# Mutating a nanobody against an Ekhidna DUF4252 protein

The surface this nanobody covered was a largely hydrophobic patch of strands and helices, bordered by charged side chains. It belongs to a DUF4252 domain-containing protein from Ekhidna sp., and the sequence may be just one domain. Structures and binding changes alike came from a computer model's assessment of predicted interfaces, with nothing measured.

Target: MKKFVLTVMILSITSLAFSQQVVSKYMDKYESDETFTKVSVSSKMFSLFSEMEGSEEDEKLFYDITSKLKGMKVIASEKVSSPKEMYDGAVSDVEKAGFEELMTVKDAEENVKISIREKGGIIEELILVAGGKEKFAMVSIYGEIDLKQISKLASLMRVNQLKYLENIDKAID

Starting nanobody: QVQLVESGGGLVQAEGSLRLSCLVSGDFFAIGVLGWYRQAPGKQREFVARINMFGNTEYADSVRGRFTISKDNSKKTLYLQMGSLQPEDTAVYYCRLFFARSYWGQGTQVTVSS

In silico complex, binder last:
Amino acid sequence: MKKFVLTVMILSITSLAFSQQVVSKYMDKYESDETFTKVSVSSKMFSLFSEMEGSEEDEKLFYDITSKLKGMKVIASEKVSSPKEMYDGAVSDVEKAGFEELMTVKDAEENVKISIREKGGIIEELILVAGGKEKFAMVSIYGEIDLKQISKLASLMRVNQLKYLENIDKAID
Amino acid sequence: QVQLVESGGGLVQAEGSLRLSCLVSGDFFAIGVLGWYRQAPGKQREFVARINMFGNTEYADSVRGRFTISKDNSKKTLYLQMGSLQPEDTAVYYCRLFFARSYWGQGTQVTVSS
Repeated sequence: MKKFVLTVMILSITSLAFSQQVVSKYMDKYESDETFTKVSVSSKMFSLFSEMEGSEEDEKLFYDITSKLKGMKVIASEKVSSPKEMYDGAVSDVEKAGFEELMTVKDAEENVKISIREKGGIIEELILVAGGKEKFAMVSIYGEIDLKQISKLASLMRVNQLKYLENIDKAID
Repeated sequence: QVQLVESGGGLVQAEGSLRLSCLVSGDFFAIGVLGWYRQAPGKQREFVARINMFGNTEYADSVRGRFTISKDNSKKTLYLQMGSLQPEDTAVYYCRLFFARSYWGQGTQVTVSS
């Protein structure tokens, strides 16, 4: 009985660490490279946002959306010498980490892939990978994710590539 | 704390050009929605241009083709290149950063004489 409980706790710990491993791997790899911007927004910061009283509609909507999030991590650069190779490698790493593709958006300037990982019908993490001419970005959002809320967040953050989530939002339930 | 400081405003002749800058101190520059807004005397503040974390831009119809928004993440600076200026562009120009909250600068005056 104790050995089983310890095994379950070890698996639970590795599952949580695994959920952050892809974007953290990239942030660690490029830690010393100043051409890469690296941003982490902790669960404590999101918790503080949820306690704020916003005076604008956008602020109130942001707090409502982010109340179930445990964090966000971003790595990005506009000075990437091999952006296609970096994009393809990042997409491969995301797939190997057990994410399912939600959609791919391609236009003349960039490729964007949005992938999710679920547990028990709840999306635990969403990863966006973008690559273009000299550009690369990876955005990880994790916690308890609702696709309705992600569509609203994308609109709020003016991310045109995620407009297609609105159609998913209407189809869910 | 996030603070935004605009510069580059001034007096210019019609058909002239100006470049506004907005220096941002603090966090969220790279991932926030950055924008320019303007307010003419006796009018409500109106949207001019915005740029997101991926570099995607949006413009008000009244400035499309004449104004260009851009940013430099390494300098934490937002720019507005204004060309073909008209007297109707006379206003106080404000920069905005949105991430969780709206952060506003104090504004810089642009005056276009005929």

Numbering runs sequentially along each chain, without an antibody scheme. Mutations always refer to the binder, and each design was made from and compared with the reference, the best design up to that point.

## F99→I

F99→I ranked far worse. In CDR3, F99 had sat among the target's V41, F49, F62, M72 and M157, while the isoleucine variant could not be placed reliably. A smaller, branched side chain probably could not fill the space of that aromatic ring.

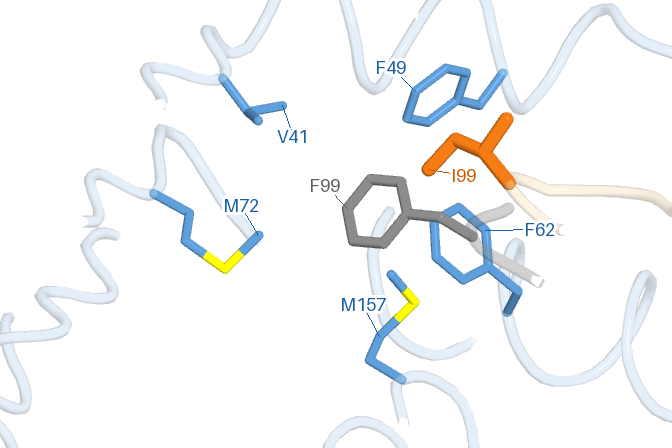
F99→I beside target V41, F49, F62, M72 and M157, with the old side chain gray, the new one orange and target residues blue. These views use one predicted model apiece and draw its polar contacts as dashes; the text counts only contacts that most of the models share.

## V33→M + A100→V

Predicted affinity fell sharply with V33→M + A100→V. In CDR1, methionine kept valine's contact with target M157 but lost R158. In CDR3, V100 met target F49 and F62 as alanine had, while neighboring F99 lost target M157. Either larger side chain may have displaced the loops.

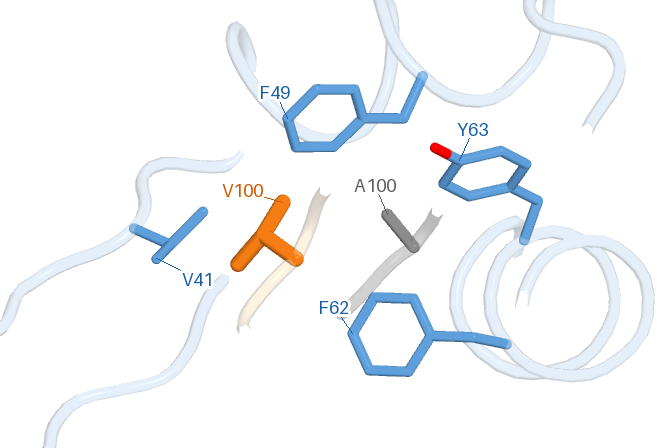
A100→V with target V41, F49, F62 and Y63.

## F54→L

F54→L was predicted to bind more tightly and became the reference. The CDR2 phenylalanine had touched target L128, A137, V139 and V159; leucine retained only L128, and binder R96 lost its salt bridge to target D58. These losses do not explain the gain, though leucine may have been easier to accommodate.

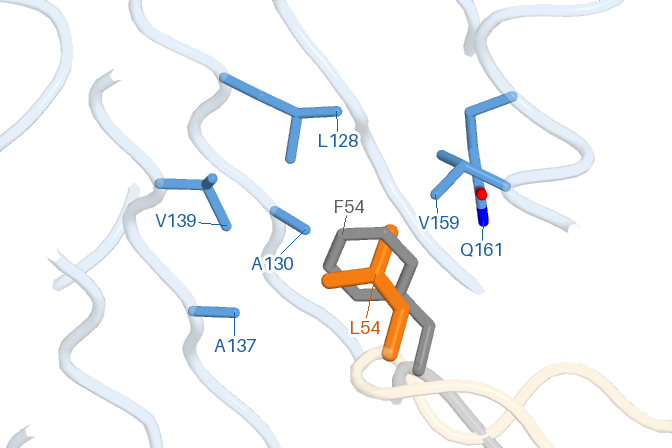
F54→L near target L128, A137, V139 and V159.

## I31→R + F98→L

I31→R + F98→L ranked much worse, and no dependable pose emerged. I31 in CDR1 had rested on target V39 and V74, an unwelcoming place for a charge. F98 in CDR3 had lain against target D58, E59, F62 and M157, a spread that leucine might not cover. Either mutation could have been responsible.

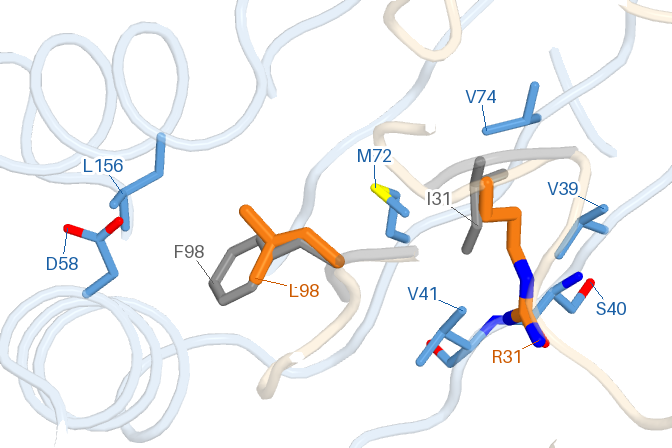
I31→R + F98→L overlaid on the reference pose, with target V39, V41, D58, V74 and L156.

## A100→G

Predicted binding improved with A100→G, which was carried forward. Alanine had pressed against target F49 and F62, whereas glycine only grazed them and E59. Removing the methyl group may have relieved crowding or allowed a more comfortable CDR3 turn.

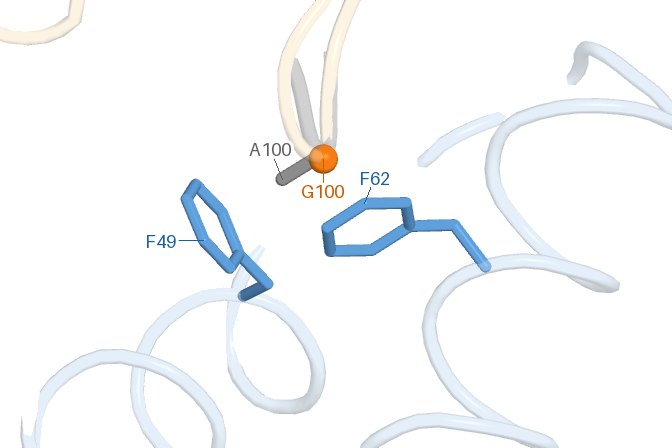
A100→G with target F49 and F62.

## R50→K

R50→K was predicted to bind more weakly. Both side chains at this CDR2 position lay against target R158, putting two positive charges together. The contacts do not explain the difference, but lysine's more concentrated charge may have been harder to tolerate.

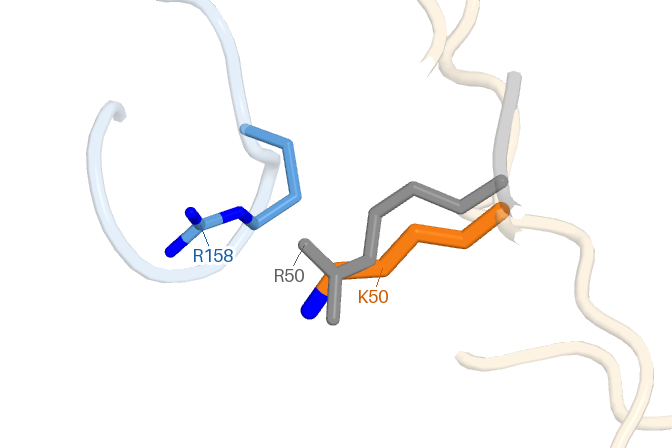
R50→K beside target R158.

## A30→T + G32→H

Predicted binding was greatly reduced by A30→T + G32→H, both in CDR1. Alanine's contact with target T37 gave way to a faint brush of T37 and V39, and histidine lost glycine's light touch on target M157. Binder F28 and I31 also lost target F49 and V74, respectively, suggesting that the added bulk shifted the loop.

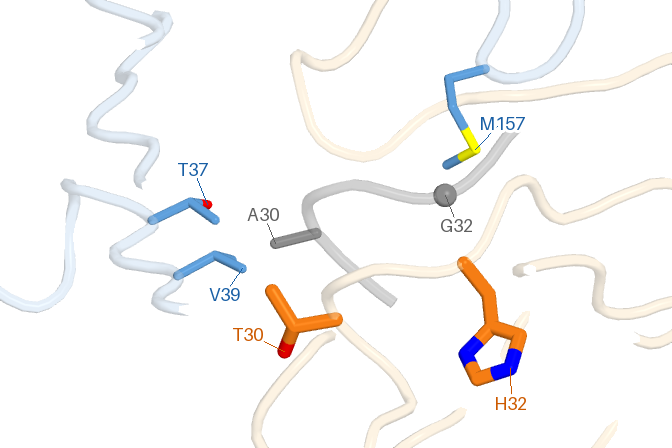
A30→T + G32→H with target T37, V39 and M157.

## R101→L

R101→L left predicted binding essentially unchanged and was not kept. The CDR3 arginine had touched target M52 and hydrogen-bonded to the backbone of target E53. Leucine gave up that bond but touched both M52 and E59, so a positive charge seemed dispensable here.

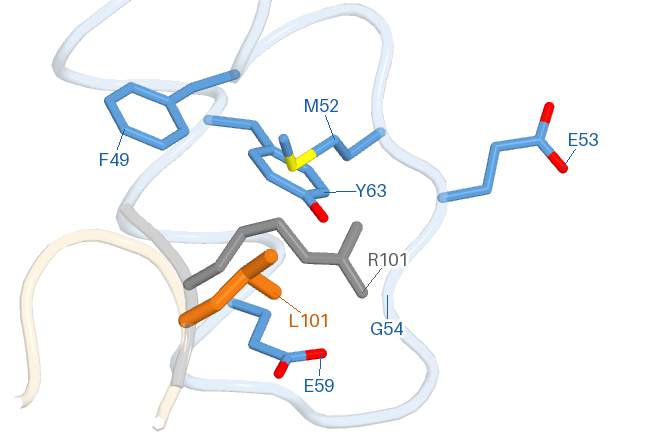
R101→L near target M52, E53 and E59.

## G100→W + R101→L

G100→W + R101→L ranked far worse. Glycine's light contacts with target F49, E59 and F62, and arginine's with M52 and E53, gave way to an uncertain pose. Since R101→L alone had been neutral, tryptophan was the likely cause, presumably too large for this spot.

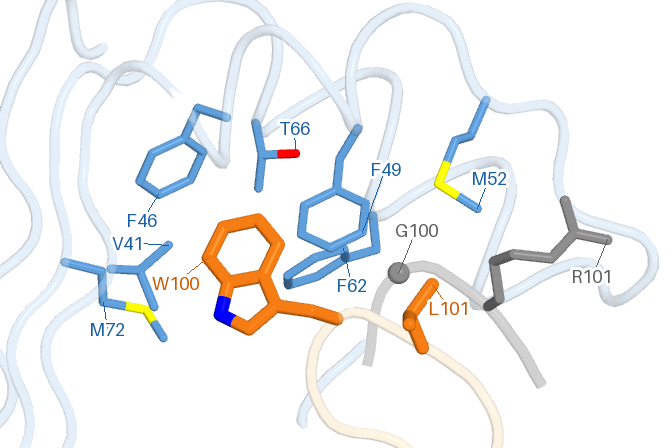
G100→W + R101→L with target F46, F49, M52 and F62.

## G55→Q + E58→R

Predicted affinity fell with G55→Q + E58→R in CDR2. Glutamine touched target E78 and K135, replacing glycine's backbone hydrogen bond to K135. Reversing the charge of binder E58 removed its salt bridge to target R158 and left no lasting contact. That is a plausible cost, although it was not tested alone.

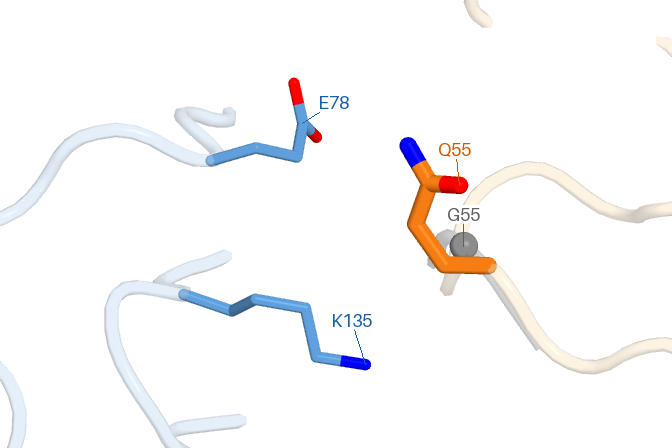
G55→Q with target E78 and K135.

## R50→L + M53→V

R50→L + M53→V ranked better and became the reference. Leucine kept the contact with target R158 without the like charge. Valine settled against target V74, where methionine had only skimmed V139 and M157. Elsewhere in CDR2, N52 gained a hydrogen bond to the target's M157 backbone, and L54 traded target L128 for A137 and V139. Less repulsion and a closer fit may both have helped, but neither mutation was isolated.

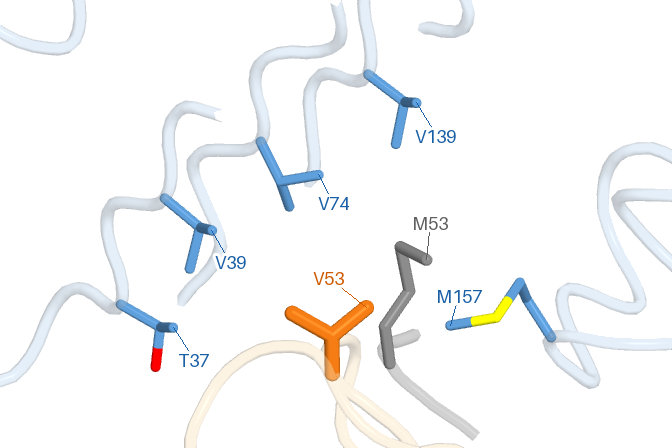
M53→V with target V74, V139 and M157.

## L54→F

L54→F, restoring the original residue, reduced predicted binding. The ring kept leucine's contacts with target A137, V139 and V159 and added V74, A76 and Q161. However, binder V53 lost target V74, and binder N52 and N56 lost hydrogen bonds to the target backbone at M157 and R158. The ring's extra contacts apparently came at its neighbors' expense.

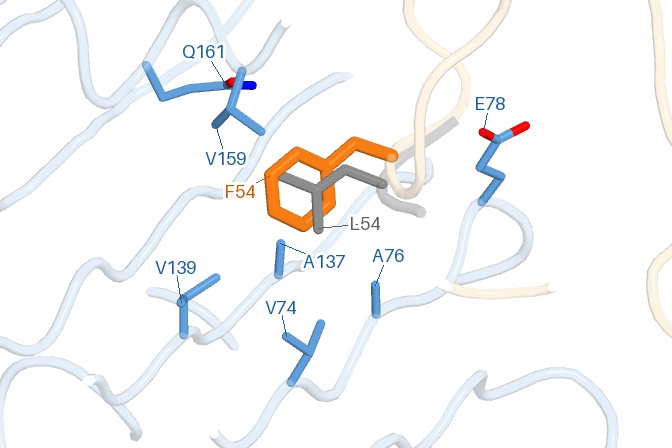
L54→F among target V74, A76, A137, V139, V159 and Q161.

## N56→E + F98→K

N56→E + F98→K was predicted to bind more weakly. In CDR2, glutamate kept asparagine's hydrogen bond to target Q161, but lost the one to the R158 backbone and sat near the like charge of target E110. In CDR3, lysine formed a salt bridge with target D58 but gave up the ring's contact with F62. The new ion pair seemingly did not cover the combined losses.

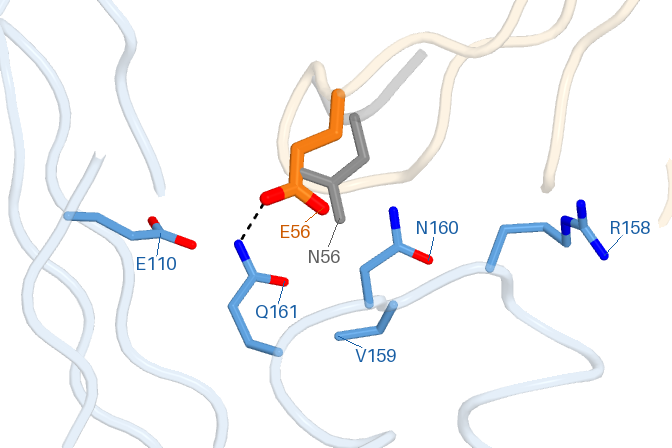
N56→E with target E110, R158 and Q161.

## V33→I + G100→D

Predicted affinity dropped steeply with V33→I + G100→D. Isoleucine preserved valine's contacts with target M157 and R158. Aspartate reached further than glycine, against target F49, F62 and Y63, with a backbone hydrogen bond to Y63, while binder F28 lost target M45 and F49. A carboxylate among aromatic rings was the likelier problem, though isoleucine may have contributed.

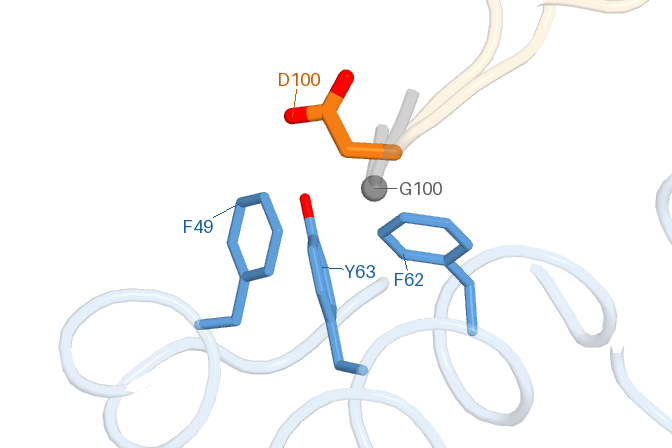
G100→D with target F49, F62 and Y63.

## G100→W + R101→I

G100→W + R101→I ranked much worse. Tryptophan turned glycine's faint contacts into firm ones with target F46, F49, F62 and Y63. Isoleucine still touched target M52 and E59 but lost arginine's hydrogen bond to the M52 backbone. Binder N52 and N56 also lost bonds to the target backbone, suggesting that bulk in CDR3 disturbed CDR2.

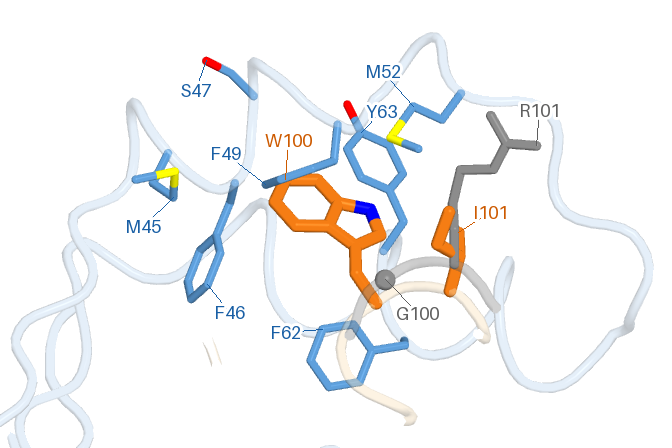
G100→W + R101→I with target F46, F49, M52, F62 and Y63.

## L54→M

Predicted binding was reduced by L54→M. Methionine kept leucine's contacts with target A137, V139 and V159 and added Q161, so lost contacts do not explain the result. As with phenylalanine, a longer reach may have suited this site less well.

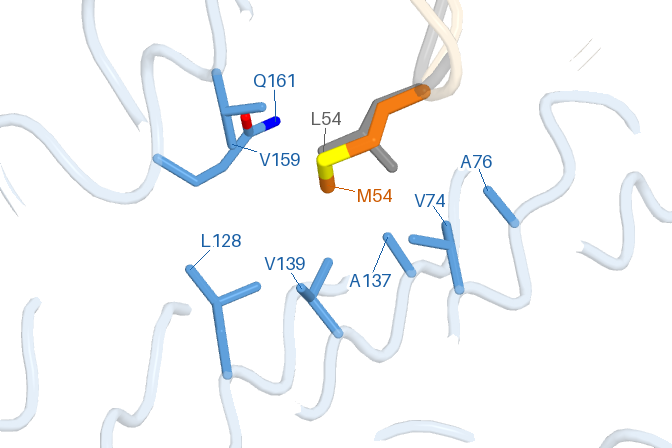
L54→M near target A137, V139, V159 and Q161.

## The resulting design

The best design combined R50→L + M53→V + F54→L + A100→G. It ranked far better than the start, and its interface was predicted with confidence.

Sequence: QVQLVESGGGLVQAEGSLRLSCLVSGDFFAIGVLGWYRQAPGKQREFVALINVLGNTEYADSVRGRFTISKDNSKKTLYLQMGSLQPEDTAVYYCRLFFGRSYWGQGTQVTVSS

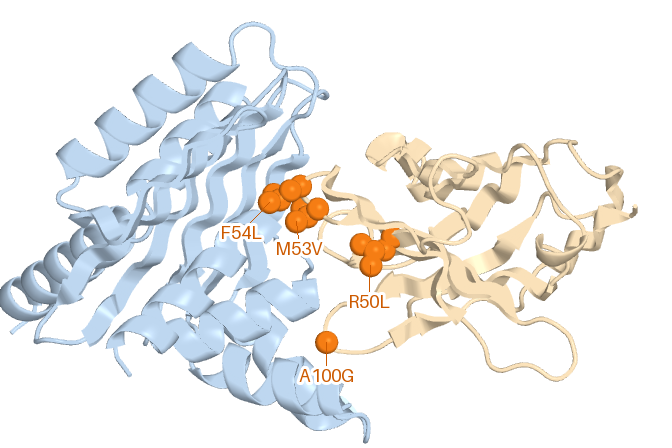
The whole final complex, with the target pale blue, the binder pale orange and side chains that differ from the start as orange spheres.

## What this target wants

The predictions favored an aromatic anchor at binder position 99, set among target V41, F49, F62 and M157, with glycine beside it at 100. Binder F28, I31, V33 and F98 supplied surrounding hydrophobic contacts, although none was mutated alone. Position 101 tolerated arginine or leucine.

In CDR2, they favored compact aliphatic side chains: leucine at 54 against target A137, V139 and V159, and the pairing of L50 against target R158 with V53 against target V74. Binder N52 and N56 hydrogen-bonded to the target backbone around R158, and binder E58 paired with its charge.

The predictions argued against bulk or charge at 100, phenylalanine or methionine at 54 and isoleucine at 99, and more tentatively against like charges near target R158 or E110 and larger residues at 30, 32 and 33. Each mutation that was kept made a side chain smaller, while larger ones often added contacts yet lowered predicted affinity.